Scientist: An arginine in a loop of our target, a DUF4031 domain-containing protein, meets both chains of an antibody Fv.

The target sequence is: MTVYIDPPTWPGHGRMWSHLVSDVSFEELHAFAARIGCPPRAFERDHYDVPEAHYADAVRAGAKEVGSKEIVRRITAAGLRRPKGRPAPSLPASTAPSASV

The starting Fv is: VH: EVQLQESGPSLVKPSQTLSLTCSVTGDSITSNGWSWIRKFPGNKLEYMGYINEDGLTIYHPSLKSRISITRDTSKNQHYLQLSSVTTEDTATYYCANNDLDYWGEGTLVTVSA VL: DIVLTQSPATLSVTPGDSVSLSCRASQSVSSSLHWYQQKSHESPRLLIKYASERASGIPSRFSGSGSGTDFTLSINSVETEDFGMYFCQQDYDYHVTFGGGTKLEIK

The two are predicted to dock like this:
């Protein structure tokens, strides 16, 4: 399994959040996220924001539990890191804080 | 500021394919995901589906056999196609970003013989 | 799909009145419930995101509350520009749905 999730310890919007990533491809990540029902708003550059209430669903579907630093390490090594420091015309803030550096 | 504008025919005959264009200014269409929503007579809103920043599409299951959302990054446009339309597809069609906080003006499409 | 039931269907009020609009979900959506205003011949406008967070530029007379299945949009001292349709919307999962709407109209 090449999809990873960190513990739901990131606060936002009155909830706690996890980050869901793939170290293989965005195609894998999007397919996995669709299977567990992530809404369109949940995708933020290189990860899906998963609320605490859906964390168990992600693990049950096969996401490997890892720490937040390992999330960043794995997607960086895979060349899938999209740092938020790149300027793009912005939309309102995402559903959760980003785990990115 | 992001601006979206729908365009296409206002009248489509049953069994034809409805084709709409969403033109985006003020943002690159590869910097975001984009949604299509329609409002039926009687003020009922239906989320139809979306295309994400990487070109992956997800559709409402009731439409999956008839819907296609595509994009042309060189024109900064994304498109809705809905095949085999019936009079029940008469609605105002909107494009929006995936957060649903920037919407186009909407375009009324009537399906009539 | 998660069904959102809005009540009442129509509210008739005088400018200056305060009102509450209800949205009830068929199952918990946690705080993933958002409110929109749509006036005649206009596109929807986001008012409240995540049950209680006012969107940018939304007047403080608009507020939202609730979590789980029961949500309320409140408008303190309705102004003439506030008349129109109000919709709730959930995105707890990717099957995004909208409520049937409440029409706020002048008495």
């Amino acid at each position: 399994m090449t999809v990873y999730i960190d513990p739901p310890t990131w606060p936002g919007h009155g909830r706690m959040w996890s980050h869901l990533v793939s170290d293989v491809s965005f195609e894998e990540l999007h397919a996995f996220a669709a299977r567990i029902g992530c809404p369109p708003r949940a995708f933020e550059r290189d990860h899906y924001d998963v609320p605490e209430a859906h964390y168990a669903d992600a693990v049950r579907a096969g996401a490997k539990e890892v720490g937040s630093k390992e999330i960043v390490r794995r997607i960086t090594a895979a060349g899938l890191r999209r740092p938020k420091g790149r300027p793009a015309p912005s939309l309102p803030a995402s559903t959760a804080p980003s785990a990115s550096v | 500021e992001v601006q979206l504008q729908e365009s296409g025919p206002s009248l489509v005959k049953p069994s034809q394919t409805l084709s709409l264009t969403c033109s985006v200014t003020g943002d690159s269409i590869t910097s975001n995901g984009w949604s299509w929503i329609r409002k039926f007579p009687g003020n009922k809103l239906e989320y139809m589906g979306y295309i994400n920043e990487d070109g992956l599409t997800i559709y409402h299951p009731s439409l999956k056999s008839r819907i296609s959302i595509t994009r042309d990054t060189s024109k900064n446009q994304h498109y809705l196609q809905l095949s085999s339309v019936t009079t029940e597809d008469t609605a105002t069609y909107y494009c929006a970003n995936n957060d649903l906080d920037y919407w186009g003006e909407g375009t009324l499409v009537t399906v009539s013989a | 799909d998660i069904v959102l039931t809005q009540s009442p269907a129509t509210l008739s009020v005088t400018p200056g009145d305060s009102v509450s609009l209800s949205c009830r979900a068929s199952q918990s959506v946690s705080s993933s419930l958002h409110w929109y205003q749509q006036k005649s011949h206009e596109s929807p406008r986001l008012l409240i995101k995540y049950a209680s967070e006012r969107a940018s530029g939304i007047p403080s007379r608009f507020s939202g509350s609730g979590s789980g299945t029961d949500f309320t949009l409140s408008i303190n001292s309705v102004e003439t520009e506030d008349f129109g349709m109000y919709f709730c919307q959930q995105d707890y999962d990717y099957h995004v749905t909208f409520g049937g709407g409440t029409k706020l109209e002048i008495k």

Colleague: That is Arg41. Every structure and binding outcome here comes from a computer model's assessment of the interface, with nothing measured. H: and L: mark the binder's heavy and light chains, target residues have no prefix, and numbering is sequential along each chain.

At the start, Arg41 forms a salt bridge with L:Asp91 and a hydrogen bond with the backbone of H:Asp99. The light chain also meets His13, Arg15, Gly37 and His54, while the heavy chain covers His30, Pro40 and Phe43.

Scientist: What does H:D54E do in CDR-H2?

Colleague: Computed binding goes down. H:Asp54 lies against Phe26 and His30, hydrogen-bonds to His30 and pairs with Arg82. Glutamate keeps the charge, so its extra length may be the trouble, though the model cannot place this variant reliably.

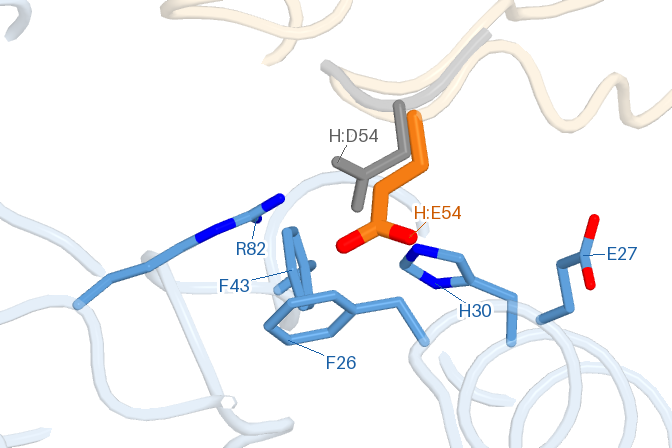
H:D54E is overlaid on the baseline pose near Phe26, Glu27, His30, Phe43 and Arg82, with the old side chain gray, the new one orange and target residues blue. Dashes in these pictures mark polar contacts in a single prediction; the description keeps to bonds found in a majority of the models.

Scientist: And L:Y50R, in CDR-L2?

Colleague: It comes out behind in the prediction. The tyrosine rests against His13 and Arg41. The new arrangement is uncertain, but replacing an aromatic ring with a positive charge beside Arg41 plausibly costs packing and adds repulsion.

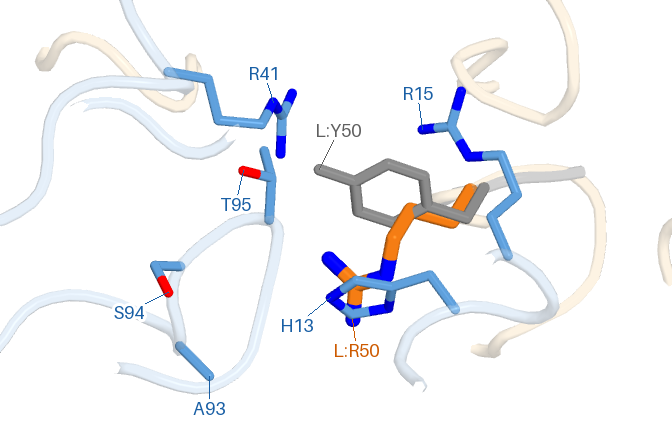
L:Y50R is overlaid on the baseline pose with His13, Arg15, Arg41 and Thr95.

Scientist: How does H:D101Y fare in CDR-H3?

Colleague: That variant is less likely to bind, by the model. H:Asp101 has no consistent contact with the target, and the tyrosine has no dependable placement, so contacts don't explain the result.

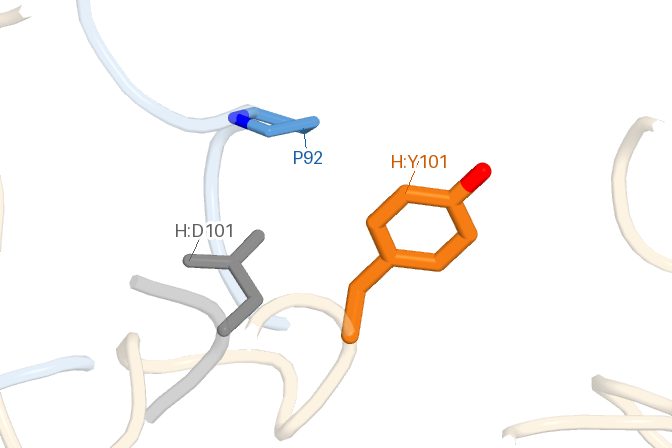
H:D101Y is shown with the target's Pro92.

Scientist: What about L:S30D, in CDR-L1?

Colleague: Computed binding goes up, and this becomes the baseline. Serine only grazes Arg15, whereas aspartate lies against it and forms a salt bridge, a likely source of the gain. Elsewhere, framework residue H:Tyr47 reaches Pro40, L:Tyr92 now hydrogen-bonds to His54 through backbone, and H:Asp99 loses its packing against Arg41.

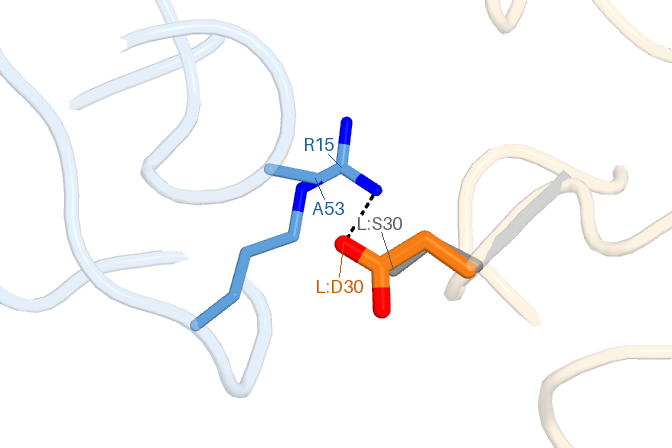
L:S30D is shown with Arg15 and Ala53.

Scientist: From that baseline, what happens with L:Y92N in CDR-L3?

Colleague: Predicted binding is about the same, so tyrosine stays. Asparagine gives up the packing against His54 but still offers it a hydrogen bond. The large ring seems dispensable here.

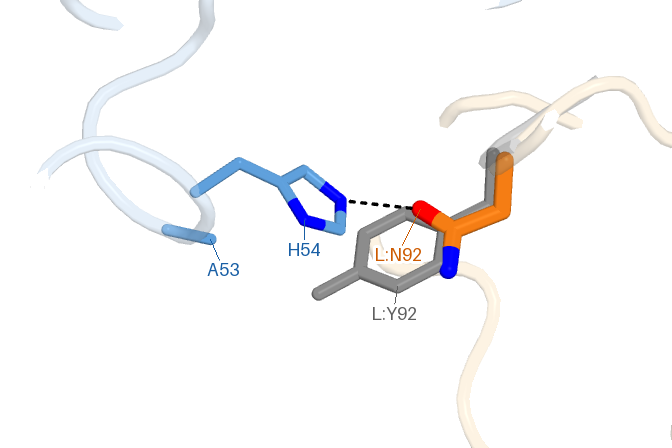
L:Y92N appears beside Ala53 and His54.

Scientist: Suppose L:S31D and L:Y92G come together.

Colleague: The pair is predicted to destabilize the complex greatly. In the baseline, L:Ser31 of CDR-L1 hydrogen-bonds to Arg15 and L:Tyr92 sits against His54; the variant has no trustworthy structure. Aspartate may fit poorly, or glycine may loosen CDR-L3, but the two effects can't be separated.

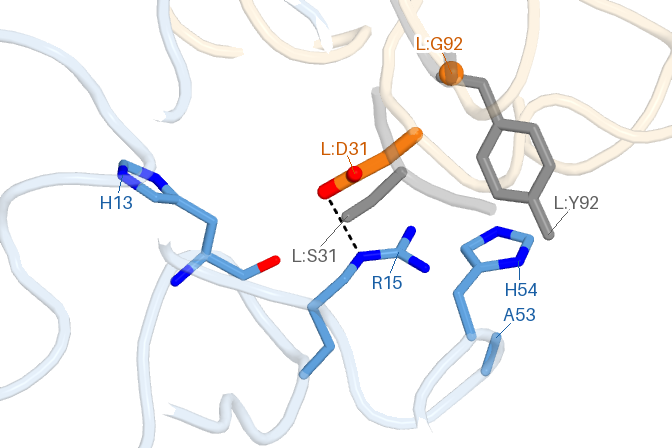
L:S31D and L:Y92G are shown with His13, Arg15, Ala53 and His54.

Scientist: Back in CDR-L2, what does L:Y50L give?

Colleague: It is expected to be a much weaker binder. In this baseline the tyrosine touches His13 and Thr95, and where leucine would settle is unclear. Since both arginine and leucine fall short, I infer that this spot suits tyrosine's flat ring, and that hydrophobicity alone is insufficient.

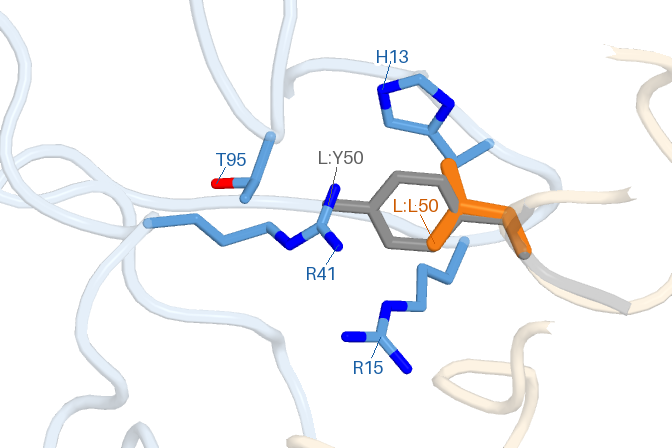
L:Y50L is overlaid on the baseline pose among His13, Arg15, Arg41 and Thr95.

Scientist: And L:D91N, in CDR-L3?

Colleague: Computed binding goes down sharply. L:Asp91 both presses against Arg41 and forms a salt bridge with it. Asparagine is nearly the same size but neutral, which points to the charge as the important feature, although the model finds no convincing arrangement for the variant.

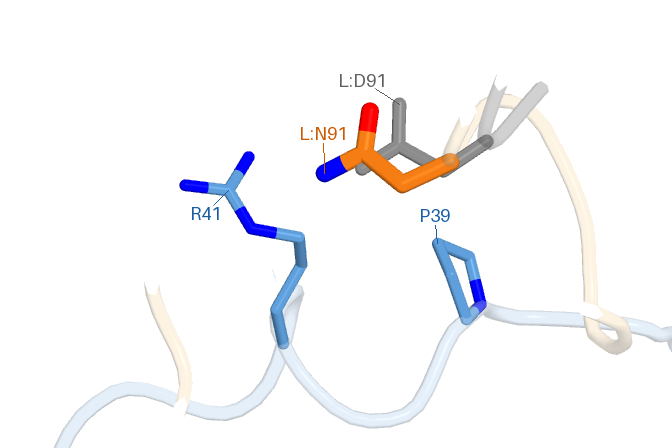
L:D91N is shown with Pro39 and Arg41.

Scientist: What is the prediction for L:S32I in CDR-L1?

Colleague: It comes out behind. Serine's hydroxyl hydrogen-bonds to Arg15, something isoleucine's side chain cannot do. A branched hydrocarbon probably suits this charged neighbour poorly, though its position is unresolved.

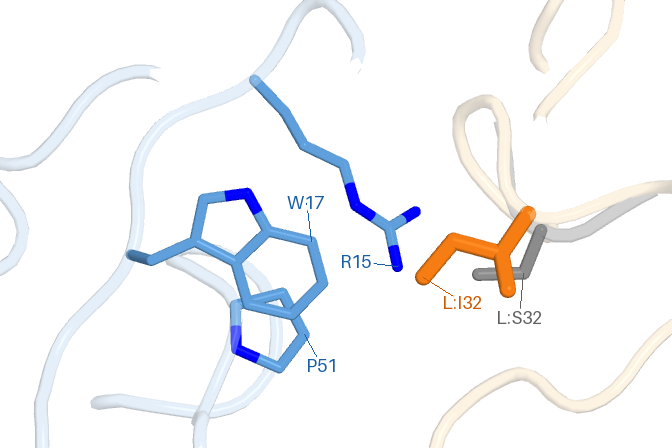
L:S32I is overlaid on the baseline pose near Arg15, Trp17 and Pro51.

Scientist: How about H:E53Q in CDR-H2, together with L:S32D?

Colleague: That variant comes out far ahead in the prediction, and both changes join the baseline. L:Asp32 turns the hydrogen bond to Arg15 into a salt bridge, alongside that of L:Asp30. H:Gln53 leans on Phe43 as glutamate did, without the charge. Arg41 also gains a hydrogen bond from L:His34 and regains packing with H:Asp99. Both the new ion pair and a neutral neighbour for Phe43 could help, but neither change is tested alone.

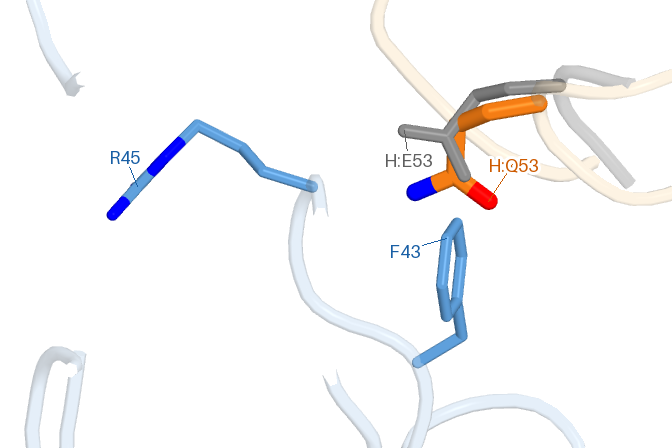
H:E53Q is shown with Phe43 and Arg45.

Scientist: What follows from L:D32Y?

Colleague: By the model, it is far less likely to bind. It removes an acid that pairs with Arg15, and no reliable structure emerges. Taken with the isoleucine variant, this suggests the position needs a small polar side chain and takes bulk badly.

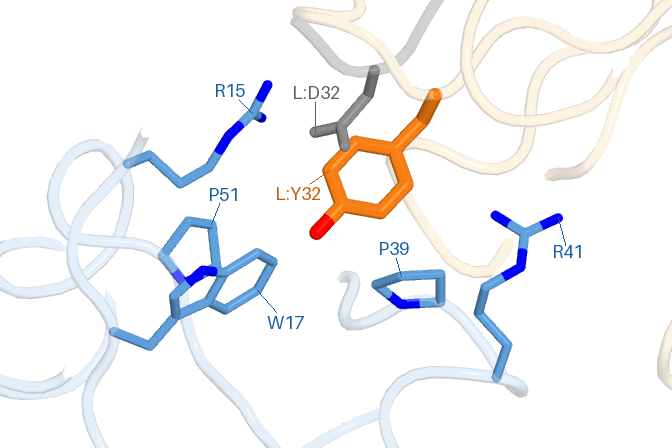
L:D32Y appears among Arg15, Trp17, Pro39, Arg41 and Pro51.

Scientist: And L:Y50F combined with L:D91N?

Colleague: Computed binding drops steeply, leaving the new contacts uncertain. The baseline has L:Tyr50 against His13 and L:Asp91 paired with Arg41. L:D91N alone is very costly on an earlier baseline and could account for this, so we can't tell whether the tyrosine's hydroxyl matters.

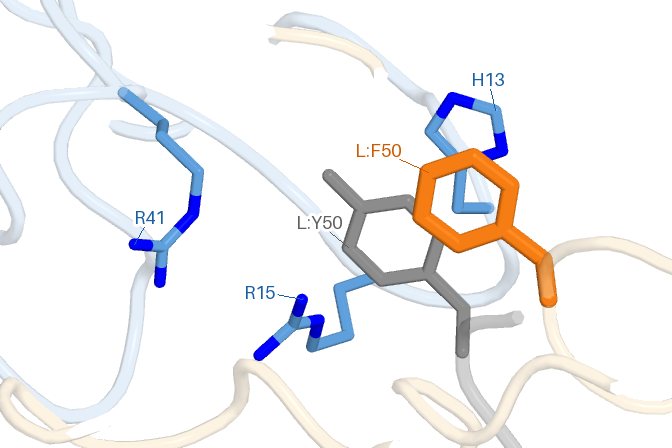
L:Y50F is shown with His13, Arg15 and Arg41.

Scientist: What do H:D99Y in CDR-H3 and L:D93E in CDR-L3 do together?

Colleague: They come out about level in the prediction, and neither is kept. H:Tyr99 retains the backbone hydrogen bond and packing with Arg41, and adds a hydrogen bond to Glu44. L:Glu93, like the aspartate, only skims Gly37 and Pro39. L:Asp91 picks up Pro39, while H:Tyr47 leaves Pro40 and H:Ile58 leaves Ala34, so gains and losses may cancel.

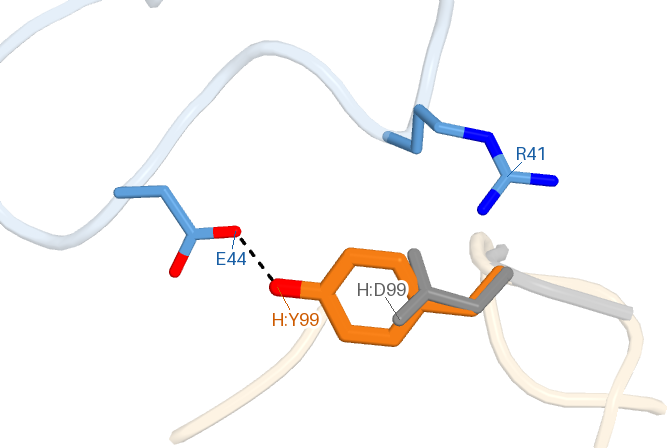
H:D99Y is shown with Arg41 and Glu44.

Scientist: What about H:D99K?

Colleague: It is predicted to stabilize the complex, and it becomes the baseline. Lysine keeps the backbone hydrogen bond to Arg41, gives up packing there, and forms a salt bridge with Glu44. Exchanging an acid for a base near that glutamate is the likely benefit. The binder also shifts, bringing L:Tyr50 against Trp17 and L:Asp91 against Pro39, and taking H:Ile58 off Ala34.

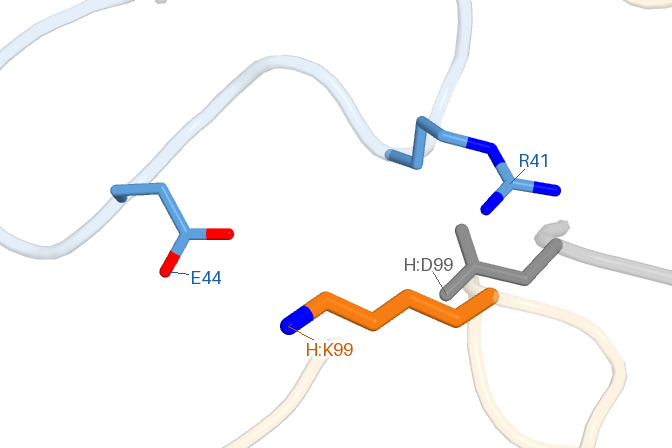
H:D99K is shown with Arg41 and Glu44.

Scientist: In CDR-H2, how does H:Y50P with H:N52A fare?

Colleague: It falls far behind in the prediction. Proline still meets Pro40, as tyrosine did, but alanine loses asparagine's hydrogen bond to His30 and hardly reaches it. The binder moves, making new heavy-chain contacts with Phe26, Glu27 and His30. Meanwhile H:Asp54 loses its salt bridge to Arg82, L:His34 its hydrogen bond to Arg41, and L:Tyr94 its packing against Gly37. The new packing apparently can't make up for this, and either change could be responsible.

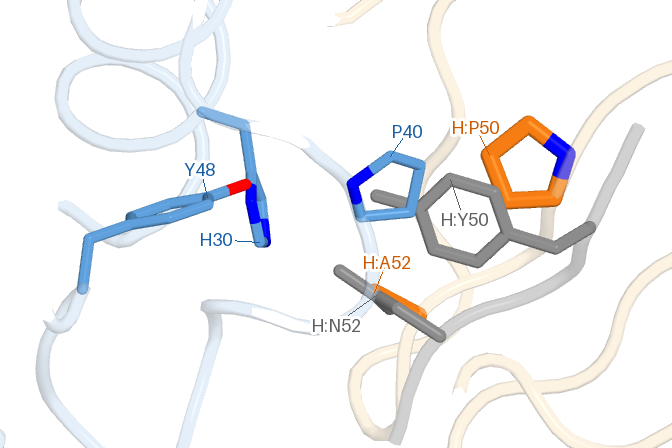
H:Y50P and H:N52A are shown with His30, Pro40 and Tyr48.

Scientist: And L:Y92F?

Colleague: Computed binding is essentially unchanged, so the baseline stands. Phenylalanine keeps the packing and backbone hydrogen bond with His54 and also touches Ala53. As with asparagine, the full tyrosine side chain appears unnecessary.

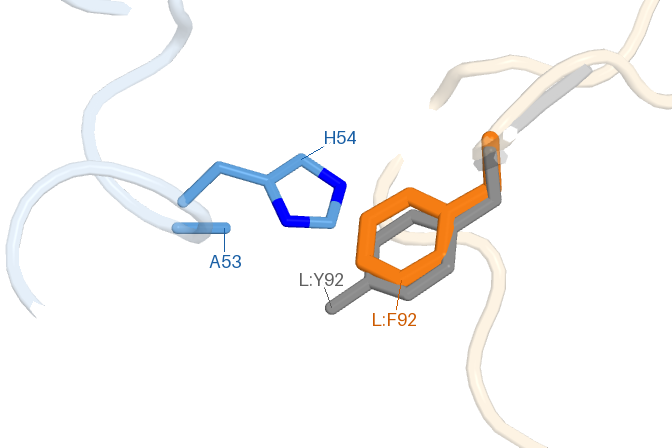
L:Y92F appears beside Ala53 and His54.

Scientist: What does L:S31E do?

Colleague: This is expected to be a weaker binder. Serine hydrogen-bonds to Arg15, while glutamate only brushes it. The binder shifts, and L:Asp30 loses its salt bridge to that arginine. Another acid between L:Asp30 and L:Asp32 may crowd the loop with charge or disturb its shape. The variant containing L:S31D is consistent with a preference for serine, although it carries a second change.

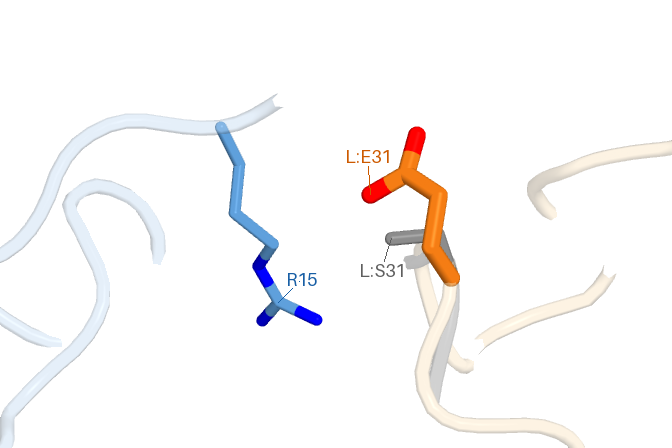
L:S31E is shown with Arg15.

Scientist: How about H:S31M in CDR-H1, along with H:Y50V?

Colleague: Together they are predicted to destabilize the complex. Methionine reaches Pro87, where serine has no lasting contact, and valine still touches Pro40. However, the binder shifts and L:Val96 comes off Pro40. A smaller side chain may support the packing around that proline less well, but the changes aren't tested separately.

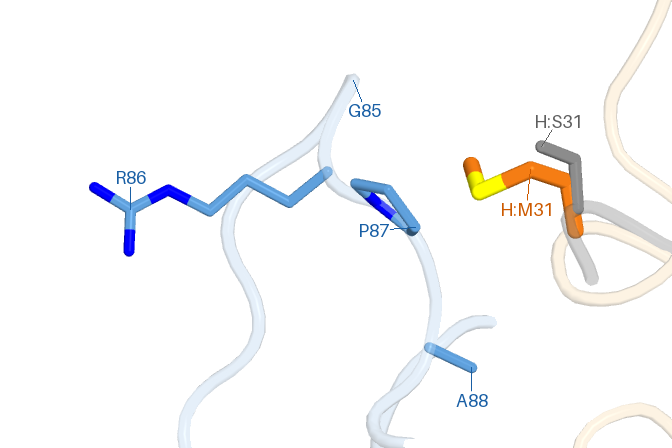
H:S31M is shown with Gly85, Arg86, Pro87 and Ala88.

Scientist: Which design is best overall?

Colleague: The one carrying L:S30D, L:S32D, H:E53Q and H:D99K. It is expected to be a much stronger binder than the start, and its interface is modelled with confidence.

Its sequence is: VH: EVQLQESGPSLVKPSQTLSLTCSVTGDSITSNGWSWIRKFPGNKLEYMGYINQDGLTIYHPSLKSRISITRDTSKNQHYLQLSSVTTEDTATYYCANNKLDYWGEGTLVTVSA VL: DIVLTQSPATLSVTPGDSVSLSCRASQSVDSDLHWYQQKSHESPRLLIKYASERASGIPSRFSGSGSGTDFTLSINSVETEDFGMYFCQQDYDYHVTFGGGTKLEIK

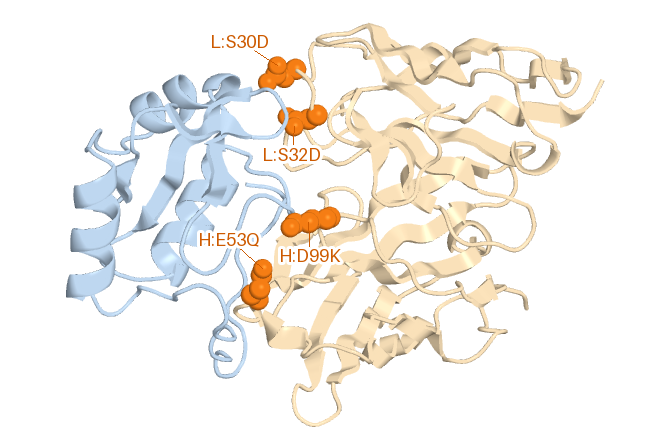
The whole final complex has the target in pale blue and the binder in pale orange, with side chains that differ from the start as orange spheres.

Scientist: So what does this target want from a binder?

Colleague: The predictions favor opposite charges in specific places. That means aspartates at L:30 and L:32 for Arg15, L:Asp91 for Arg41, H:Asp54 for Arg82, and H:Lys99 for Glu44. They also favor L:Tyr50 against His13 and a small, neutral L:Ser31 between the acids of CDR-L1.

The best design has H:Gln53 against Phe43, H:Asn52 bonded to His30 and H:Tyr50 against Pro40, though the evidence for those comes only from paired changes. L:92 is more forgiving, accepting asparagine or phenylalanine.

By the model, avoid neutralizing L:Asp91, lengthening H:Asp54, putting bulky side chains at L:32, or replacing L:Tyr50 with leucine or arginine. Avoid an extra acid at L:31 too: even beside an arginine, negative charge seems to help only where the side chain can reach its partner without upsetting its neighbours.